Side-chain swaps in a nanobody against a FeoA-like domain

The target, a bacterial ferrous iron transporter FeoA-like domain-containing protein: MDLLMAPTGKIMRIIKIKLDGEQKKQLANMGFVENANITVLTENTGNIIVNVKDSRVGIGKDIAQRIIVVPE

The starting binder, a nanobody (VHH): EVQLVESGGGVVQPGGSLRLSCAASGFTFSIAPMYWYRQAAGIERELIAAIQRDGGTFYVDSVKGRFTISRDNSENTMYLQMNSLRAEDTGLYYCARPRVIDGVLYLDDNLIWGQGTLVTVSS

Co-folded model of the target and the binder:
Amino acid sequence: MDLLMAPTGKIMRIIKIKLDGEQKKQLANMGFVENANITVLTENTGNIIVNVKDSRVGIGKDIAQRIIVVPE
Amino acid sequence: EVQLVESGGGVVQPGGSLRLSCAASGFTFSIAPMYWYRQAAGIERELIAAIQRDGGTFYVDSVKGRFTISRDNSENTMYLQMNSLRAEDTGLYYCARPRVIDGVLYLDDNLIWGQGTLVTVSS
């Protein structure tokens, strides 16, 4: 499932990132990489807030749709 | 309040070099990624280079090999070394960074911007 559809509070594992270029590198530097754990904490208008690599990061919902996860 | 102030712009001949600086103030930590954008007349601002908090860099193809982004966290300053300048490099150069609100780093398009510094490449 994509990250936007993930239930809040559930620890997920990233299996694919459907992004290229600068966006992929920026995400990778913040811990968004294959096999990393990620938890959706909440959402606001236009963004979801996730916990990744012990950091709280807001990402756009369009980007969240390109991050494929499974339950850990 | 976070402020970004660009400097180092000017008029230079094709093939010349400039070094831009972006001084950050009101900013209590140096771990945010930093960006350089440029805006030519009649065109939207475009990302040209980025530097991550760990020093990782990104460049668009039009500047790769000619521009070098760097940062000095002890001085809260980011730099852009521009070599082999061309007429198409003319524009207003902005530094930018992501917003941090209530401990959340937002990786969206709502950036904090400087005022810009003008670079003109002409004979």
């Amino acid at each position: 499932m994509d990250l936007l559809m993930a239930p809040t509070g559930k620890i997920m594992r990233i299996i694919k990132i459907k992004l290229d270029g600068e966006q992929k590198k920026q995400l990778a530097n913040m811990g968004f990489v294959e096999n990393a754990n990620i938890t959706v904490l909440t959402e606001n208008t236009g963004n979801i807030i996730v916990n990744v690599k012990d950091s709280r990061v807001g990402i756009g919902k369009d980007i969240a749709q390109r991050i494929i996860v499974v339950p850990e | 309040e976070v402020q970004l102030v660009e400097s180092g712009g000017g008029v230079v001949q094709p093939g010349g070099s400039l070094r831009l600086s972006c001084a950050a103030s009101g900013f209590t930590f140096s771990i945010a990624p930093m960006y350089w954008y440029r805006q030519a007349a009649g065109i939207e601002r475009e990302l040209i280079a980025a530097i991550q908090r760990d020093g990782g860099t990104f460049y668009v193809d039009s500047v790769k090999g000619r521009f070098t982004i760097s940062r000095d966290n002890s001085e809260n300053t980011m730099y852009l070394q521009m070599n082999s300048l061309r007429a198409e490099d003319t524009g207003l150069y902005y530094c930018a960074r992501p917003r941090v609100i209530d401990g959340v780093l937002y990786l969206d398009d709502n950036l904090i911007w400087g005022q810009g510094t003008l670079v003109t490449v002409s004979s």

The target site combines a helical stretch, including E22, K25, Q26, N29 and M30, with strand residues N47, I49 and S55 to I59. Numbering runs sequentially along each chain, not by an antibody scheme. All structures and binding effects here are computed, not measured. Each mutant is compared with the parent sequence, the best design up to that point.

1. What does Y35S do in the binder's CDR1? It ranks worse. Y35 hydrogen-bonds to target Q26, and serine is probably too short to reach, though the mutant cannot be placed reliably.

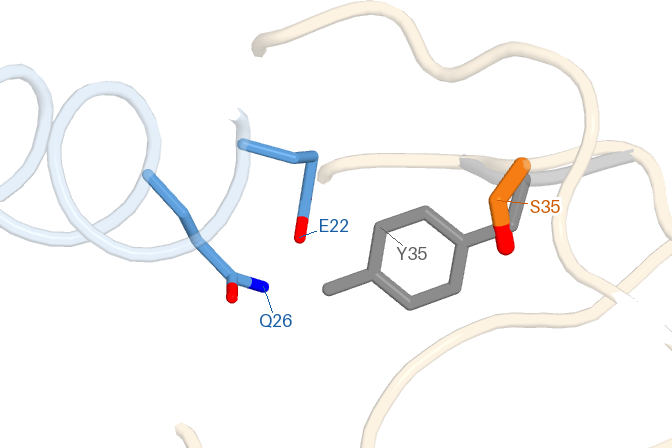
Y35S laid onto the parent pose, with the old side chain gray, the new one orange and target E22 and Q26 blue. In every panel, a dashed line is a polar contact in that particular model; the text counts only contacts that most of the models share.

2. How does Y106N fare in CDR3? It is predicted to be damaging. The tyrosine hydrogen-bonds to target N44 and rests against N47, I49 and G58. The mutant's pose is uncertain, but asparagine probably cannot cover that surface.

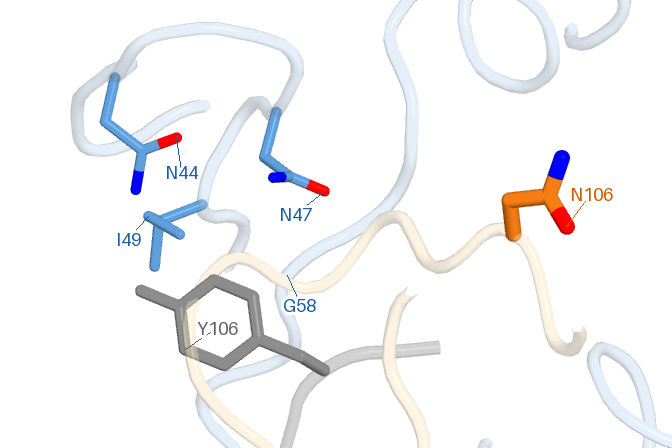
Y106N on the parent pose, with target N44, N47, I49 and G58.

3. What happens with R53S and G103Y together? The mutant comes out behind in the prediction, without a dependable pose. Binder R53 only grazes target N29, M30 and S55, and binder G103 grazes target R56, so the contacts offer little explanation.

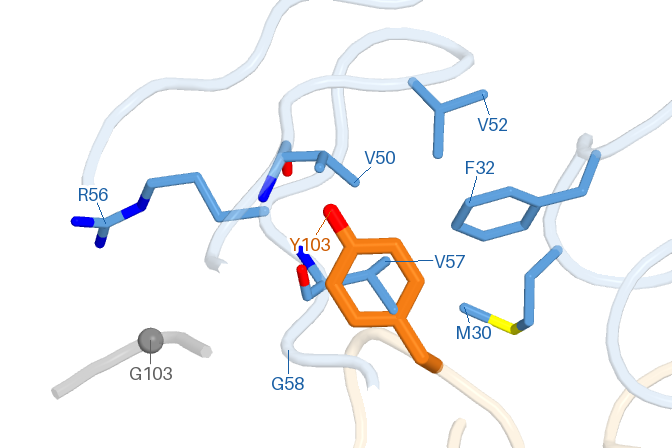
G103Y on the parent pose, with target residues including R56, V57 and G58.

4. What about P33N with Q52N? Predicted affinity is lower. Binder P33 has no stable target contact, while Q52 in CDR2 lies against target N29 and hydrogen-bonds to it. The mutant's placement is unclear, and neither swap can be singled out.

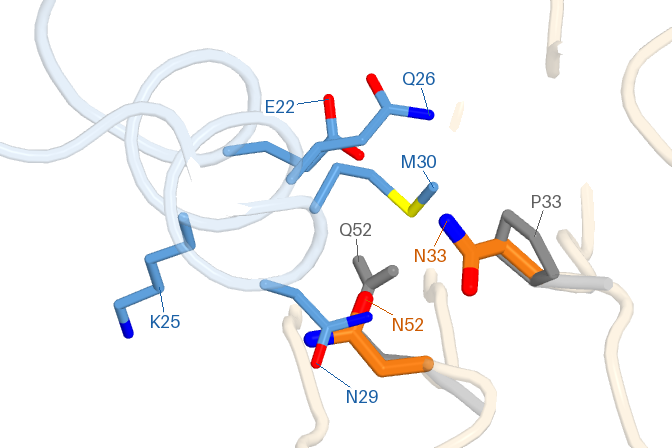
P33N and Q52N on the parent pose, with target E22, K25, Q26, N29 and M30.

5. How do T57L and G103E compare with the parent sequence? They are predicted to be tolerated, ranking about the same, and are not kept. Binder position 57 trades a light touch on target K25 for one on N29. The new E103 forms a salt bridge with target R56, yet the pair brings no net gain.

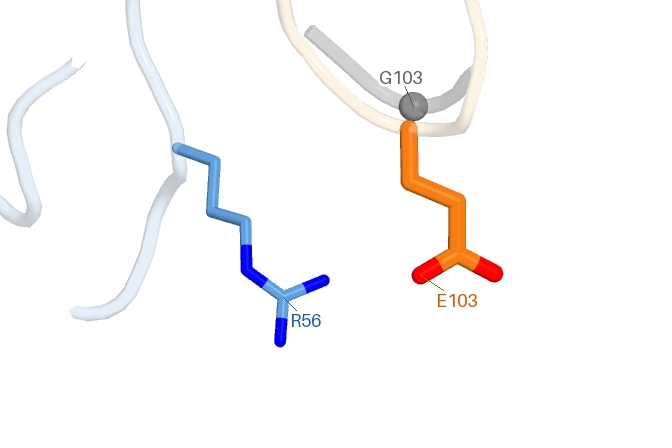
G103E with target R56.

6. What follows from R53S plus Y106A? This mutant ranks worse and has no reliable pose. Binder R53 is peripheral, whereas alanine at 106 removes the ring and hydroxyl that meet target N44, N47, I49 and G58. Given Y106N, the missing tyrosine is the likelier cause.

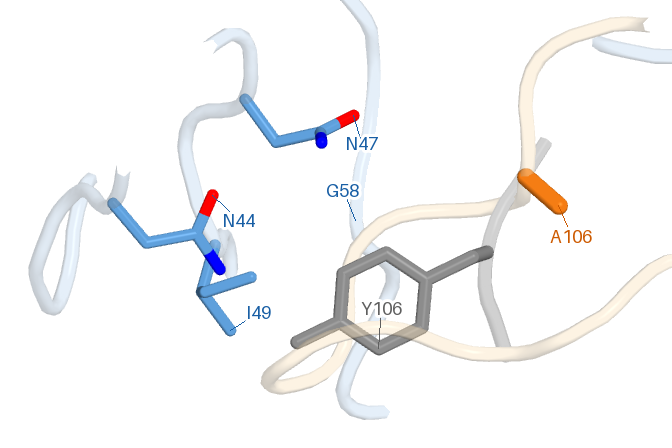
Y106A on the parent pose, with target N44, N47, I49 and G58.

7. And D54H with L107S? The pair is predicted to be damaging, and its pose is unresolved. Binder D54 merely brushes target N29, but L107 nestles against target M30, V57 and I59, its backbone bonded to target G58. A small polar serine plausibly suits this hydrophobic patch poorly.

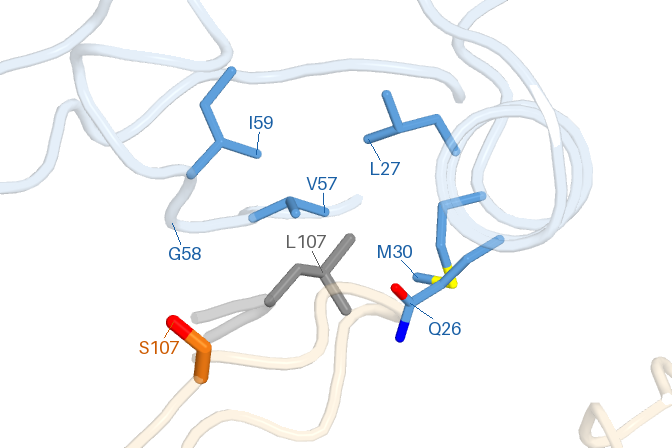
L107S on the parent pose, with target residues including M30, V57 and I59.

8. What do L105W and L107I do in CDR3? Predicted affinity is much higher, and this mutant becomes the parent sequence. W105 keeps the contact with target M30 and the backbone hydrogen bonds to target R56 and G58. I107 keeps leucine's contacts and adds target L27 and F32, suggesting a better hydrophobic fit, although either swap could contribute. Elsewhere, binder Y35 meets target N29, and binder Y37 hydrogen-bonds to target E22 as binder F58 leaves it.

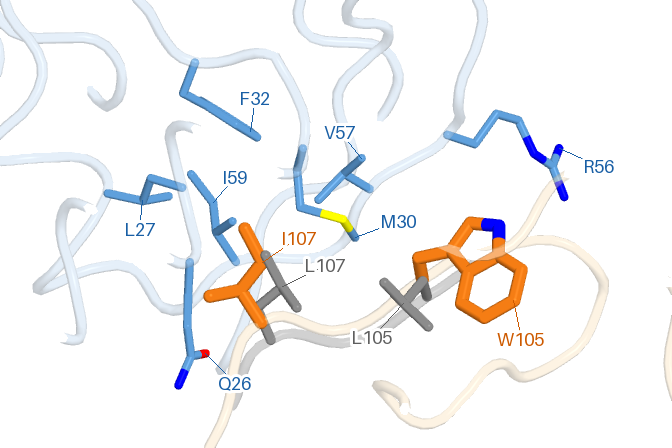
L105W and L107I with target residues including L27, M30, F32 and R56.

9. Where do I51V and Y59W leave the design? It comes out far behind in the prediction, in a different pose. Binder I51's backbone hydrogen bond to target N29 disappears, as does Y59's faint contact with target K25. Neither new residue engages the target steadily, so the original side chains may help hold CDR2 in shape.

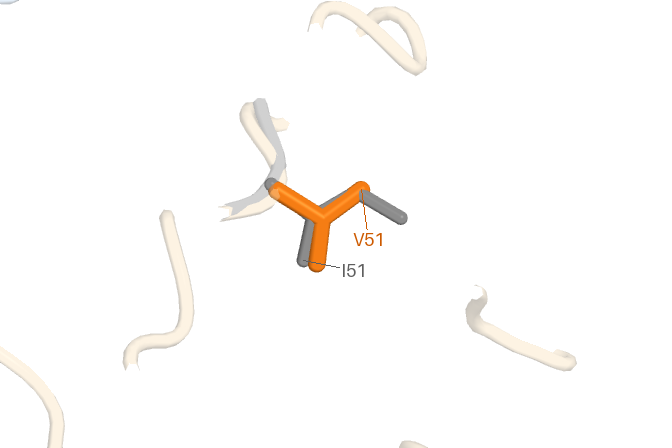
I51V, with the old binder laid onto the new pose and no target residue near enough to draw.

10. What is the effect of Y35K with G103D? The mutant ranks far worse. Y35 sits against target Q26 and N29, which lysine only skims, and binder Y37 loses its hydrogen bonds to target E22 and Q26. D103, like glycine, hardly meets target R56. Losing the aromatic ring probably loosens the contact with the helix.

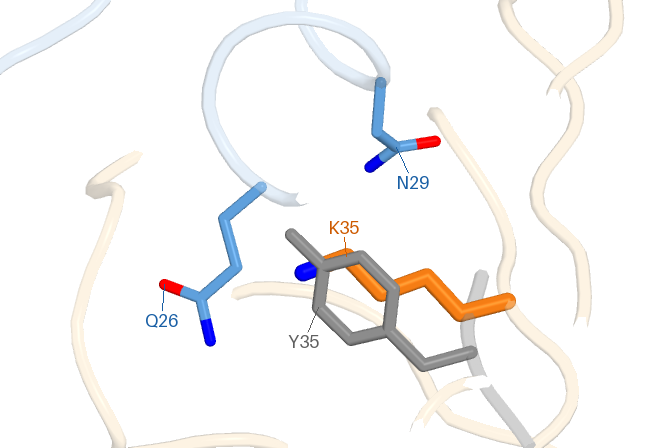
Y35K with target Q26 and N29.

11. How do F58E and D109N fare? They are predicted to be strongly advantageous, and both enter the parent sequence. F58 lies against target A28 and N29, while E58 retains only A28, and binder Y59 gains a backbone hydrogen bond to target K25. Binder position 109 has no lasting contact before or after. CDR2 may settle better against the helix, but the contacts do not fully explain so large a gain.

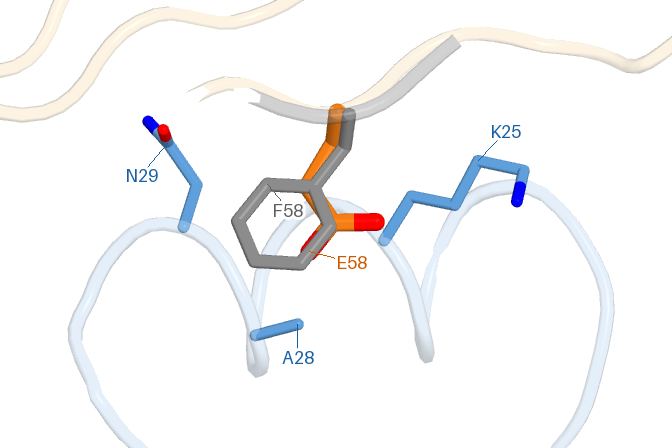
F58E with target K25, A28 and N29.

12. What comes of Y35V and R53N? Predicted affinity is much lower, and no trustworthy pose emerges. Binder R53 only brushes target D54 and S55, while Y35 leans on target Q26. Valine is hydrophobic but probably too short to stand in for the ring.

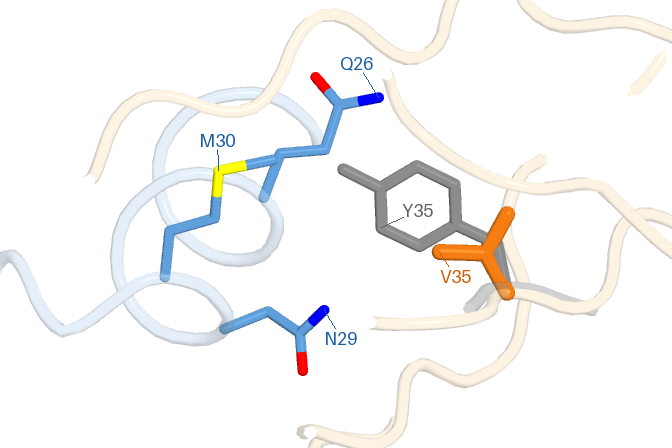
Y35V on the parent pose, with target Q26, N29 and M30.

13. What about Y35Q with D54Y? This pair is predicted to be severely damaging. Glutamine only grazes target Q26, where tyrosine sits snugly, and binder D54's salt bridge to target K53 is lost. Binder Y37, Y106 and I107 also lose contacts with target E22, N47 and Q26, respectively. Both swaps may contribute.

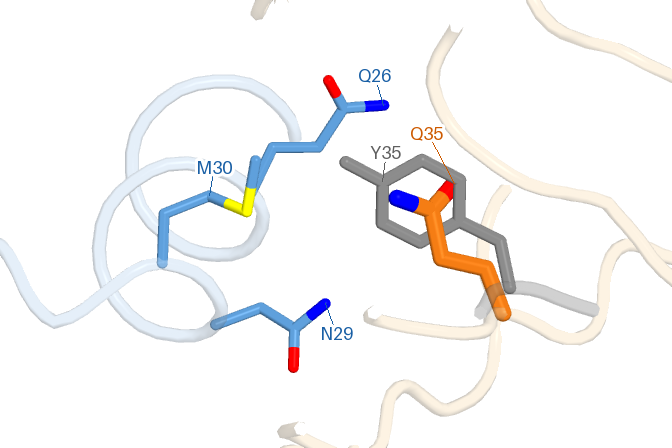
Y35Q with target Q26, N29 and M30.

14. How does V104W with I107E compare? It ranks far worse and cannot be placed with confidence. Binder V104 fits against target I49, R56 and V57, where tryptophan may be too bulky. Glutamate at 107 would put a charge among target L27, M30, F32, V57 and I59, which is likely costly.

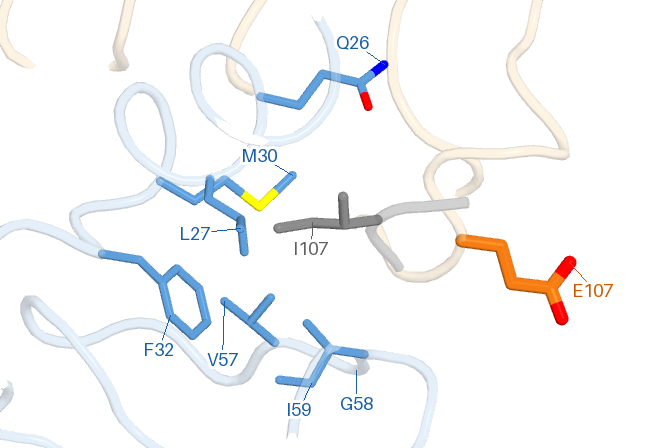
I107E on the parent pose, with target residues including L27, M30, F32 and I59.

15. What does Q52N do alone? It comes out ahead in the prediction and joins the parent sequence. Q52 hydrogen-bonds to target K53 and the backbone of A28. The shorter N52 bonds to the backbone of target N29 instead, keeping its other contacts there. Binder E58 also reaches N29, though binder P98 and I107 lose target M30 and F32, respectively. A closer fit around N29 may explain the gain. The earlier loss with this swap may therefore reflect P33N or the different parent sequence.

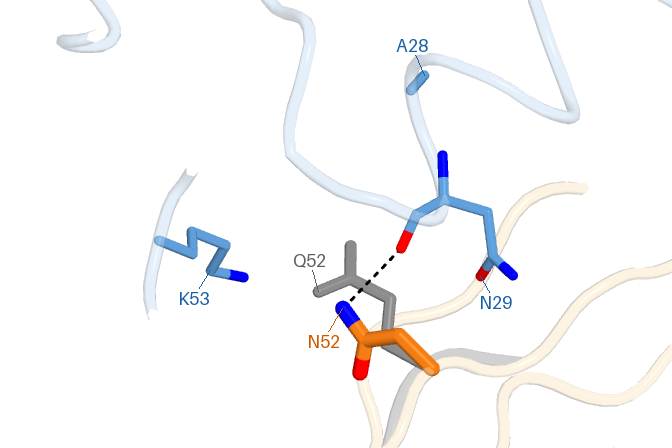
Q52N with target A28, N29 and K53.

16. What happens with E58D and I107L? The mutant ranks worse. D58 leaves target A28 and N29 for a salt bridge with K25, and binder N52 loses its bond to the target N29 backbone. That loss may matter, but the contacts are ambiguous: L107 adds target Q26 and I59, and binder Y35 and L47 also gain helix contacts.

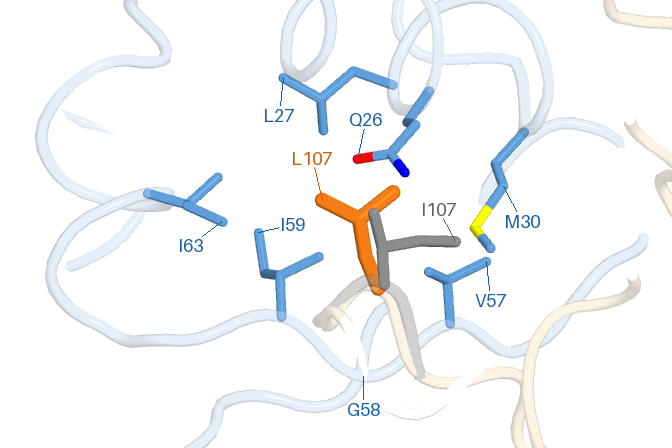
I107L with target residues including Q26, L27, M30 and I59.

The best design overall is mutant 15, which carries Q52N, F58E, L105W, L107I and D109N. It ranks far better than the start, with a confidently predicted interface.

Its sequence: EVQLVESGGGVVQPGGSLRLSCAASGFTFSIAPMYWYRQAAGIERELIAAINRDGGTEYVDSVKGRFTISRDNSENTMYLQMNSLRAEDTGLYYCARPRVIDGVWYIDNNLIWGQGTLVTVSS

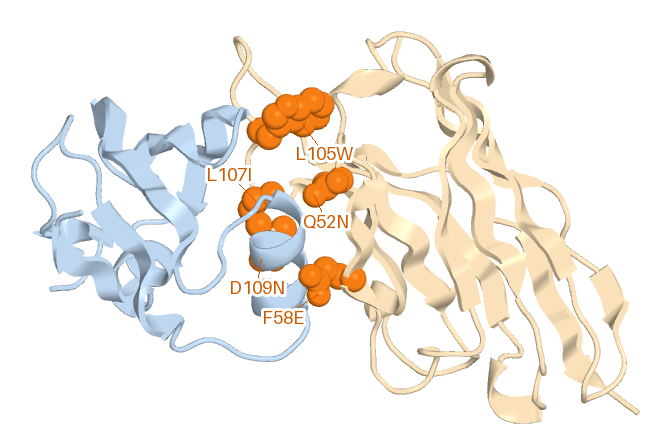
The final complex, with the target pale blue, the binder pale orange and side chains that differ from the start as orange spheres.

Against this target, the predictions favor a CDR3 whose backbone pairs with the strand at target R56 and G58, supported by hydrophobic side chains. Binder V104 and Y106 cover target I49, while W105 and I107, favored as a pair, meet target M30. Along the helix, they favor tyrosines at binder 35 and 37 for target Q26 and E22, a short amide at binder 52 for target N29, and glutamate at binder 58, tested together with N109.

The predictions argue against giving up the binder's rings at 35 and 106. From paired swaps, they also disfavor a polar or charged residue at 107 and changing I51 and Y59 together. A new salt bridge is no guarantee of improvement, since neither the mutant that adds one to target R56 nor the one that adds one to target K25 comes out ahead in the prediction.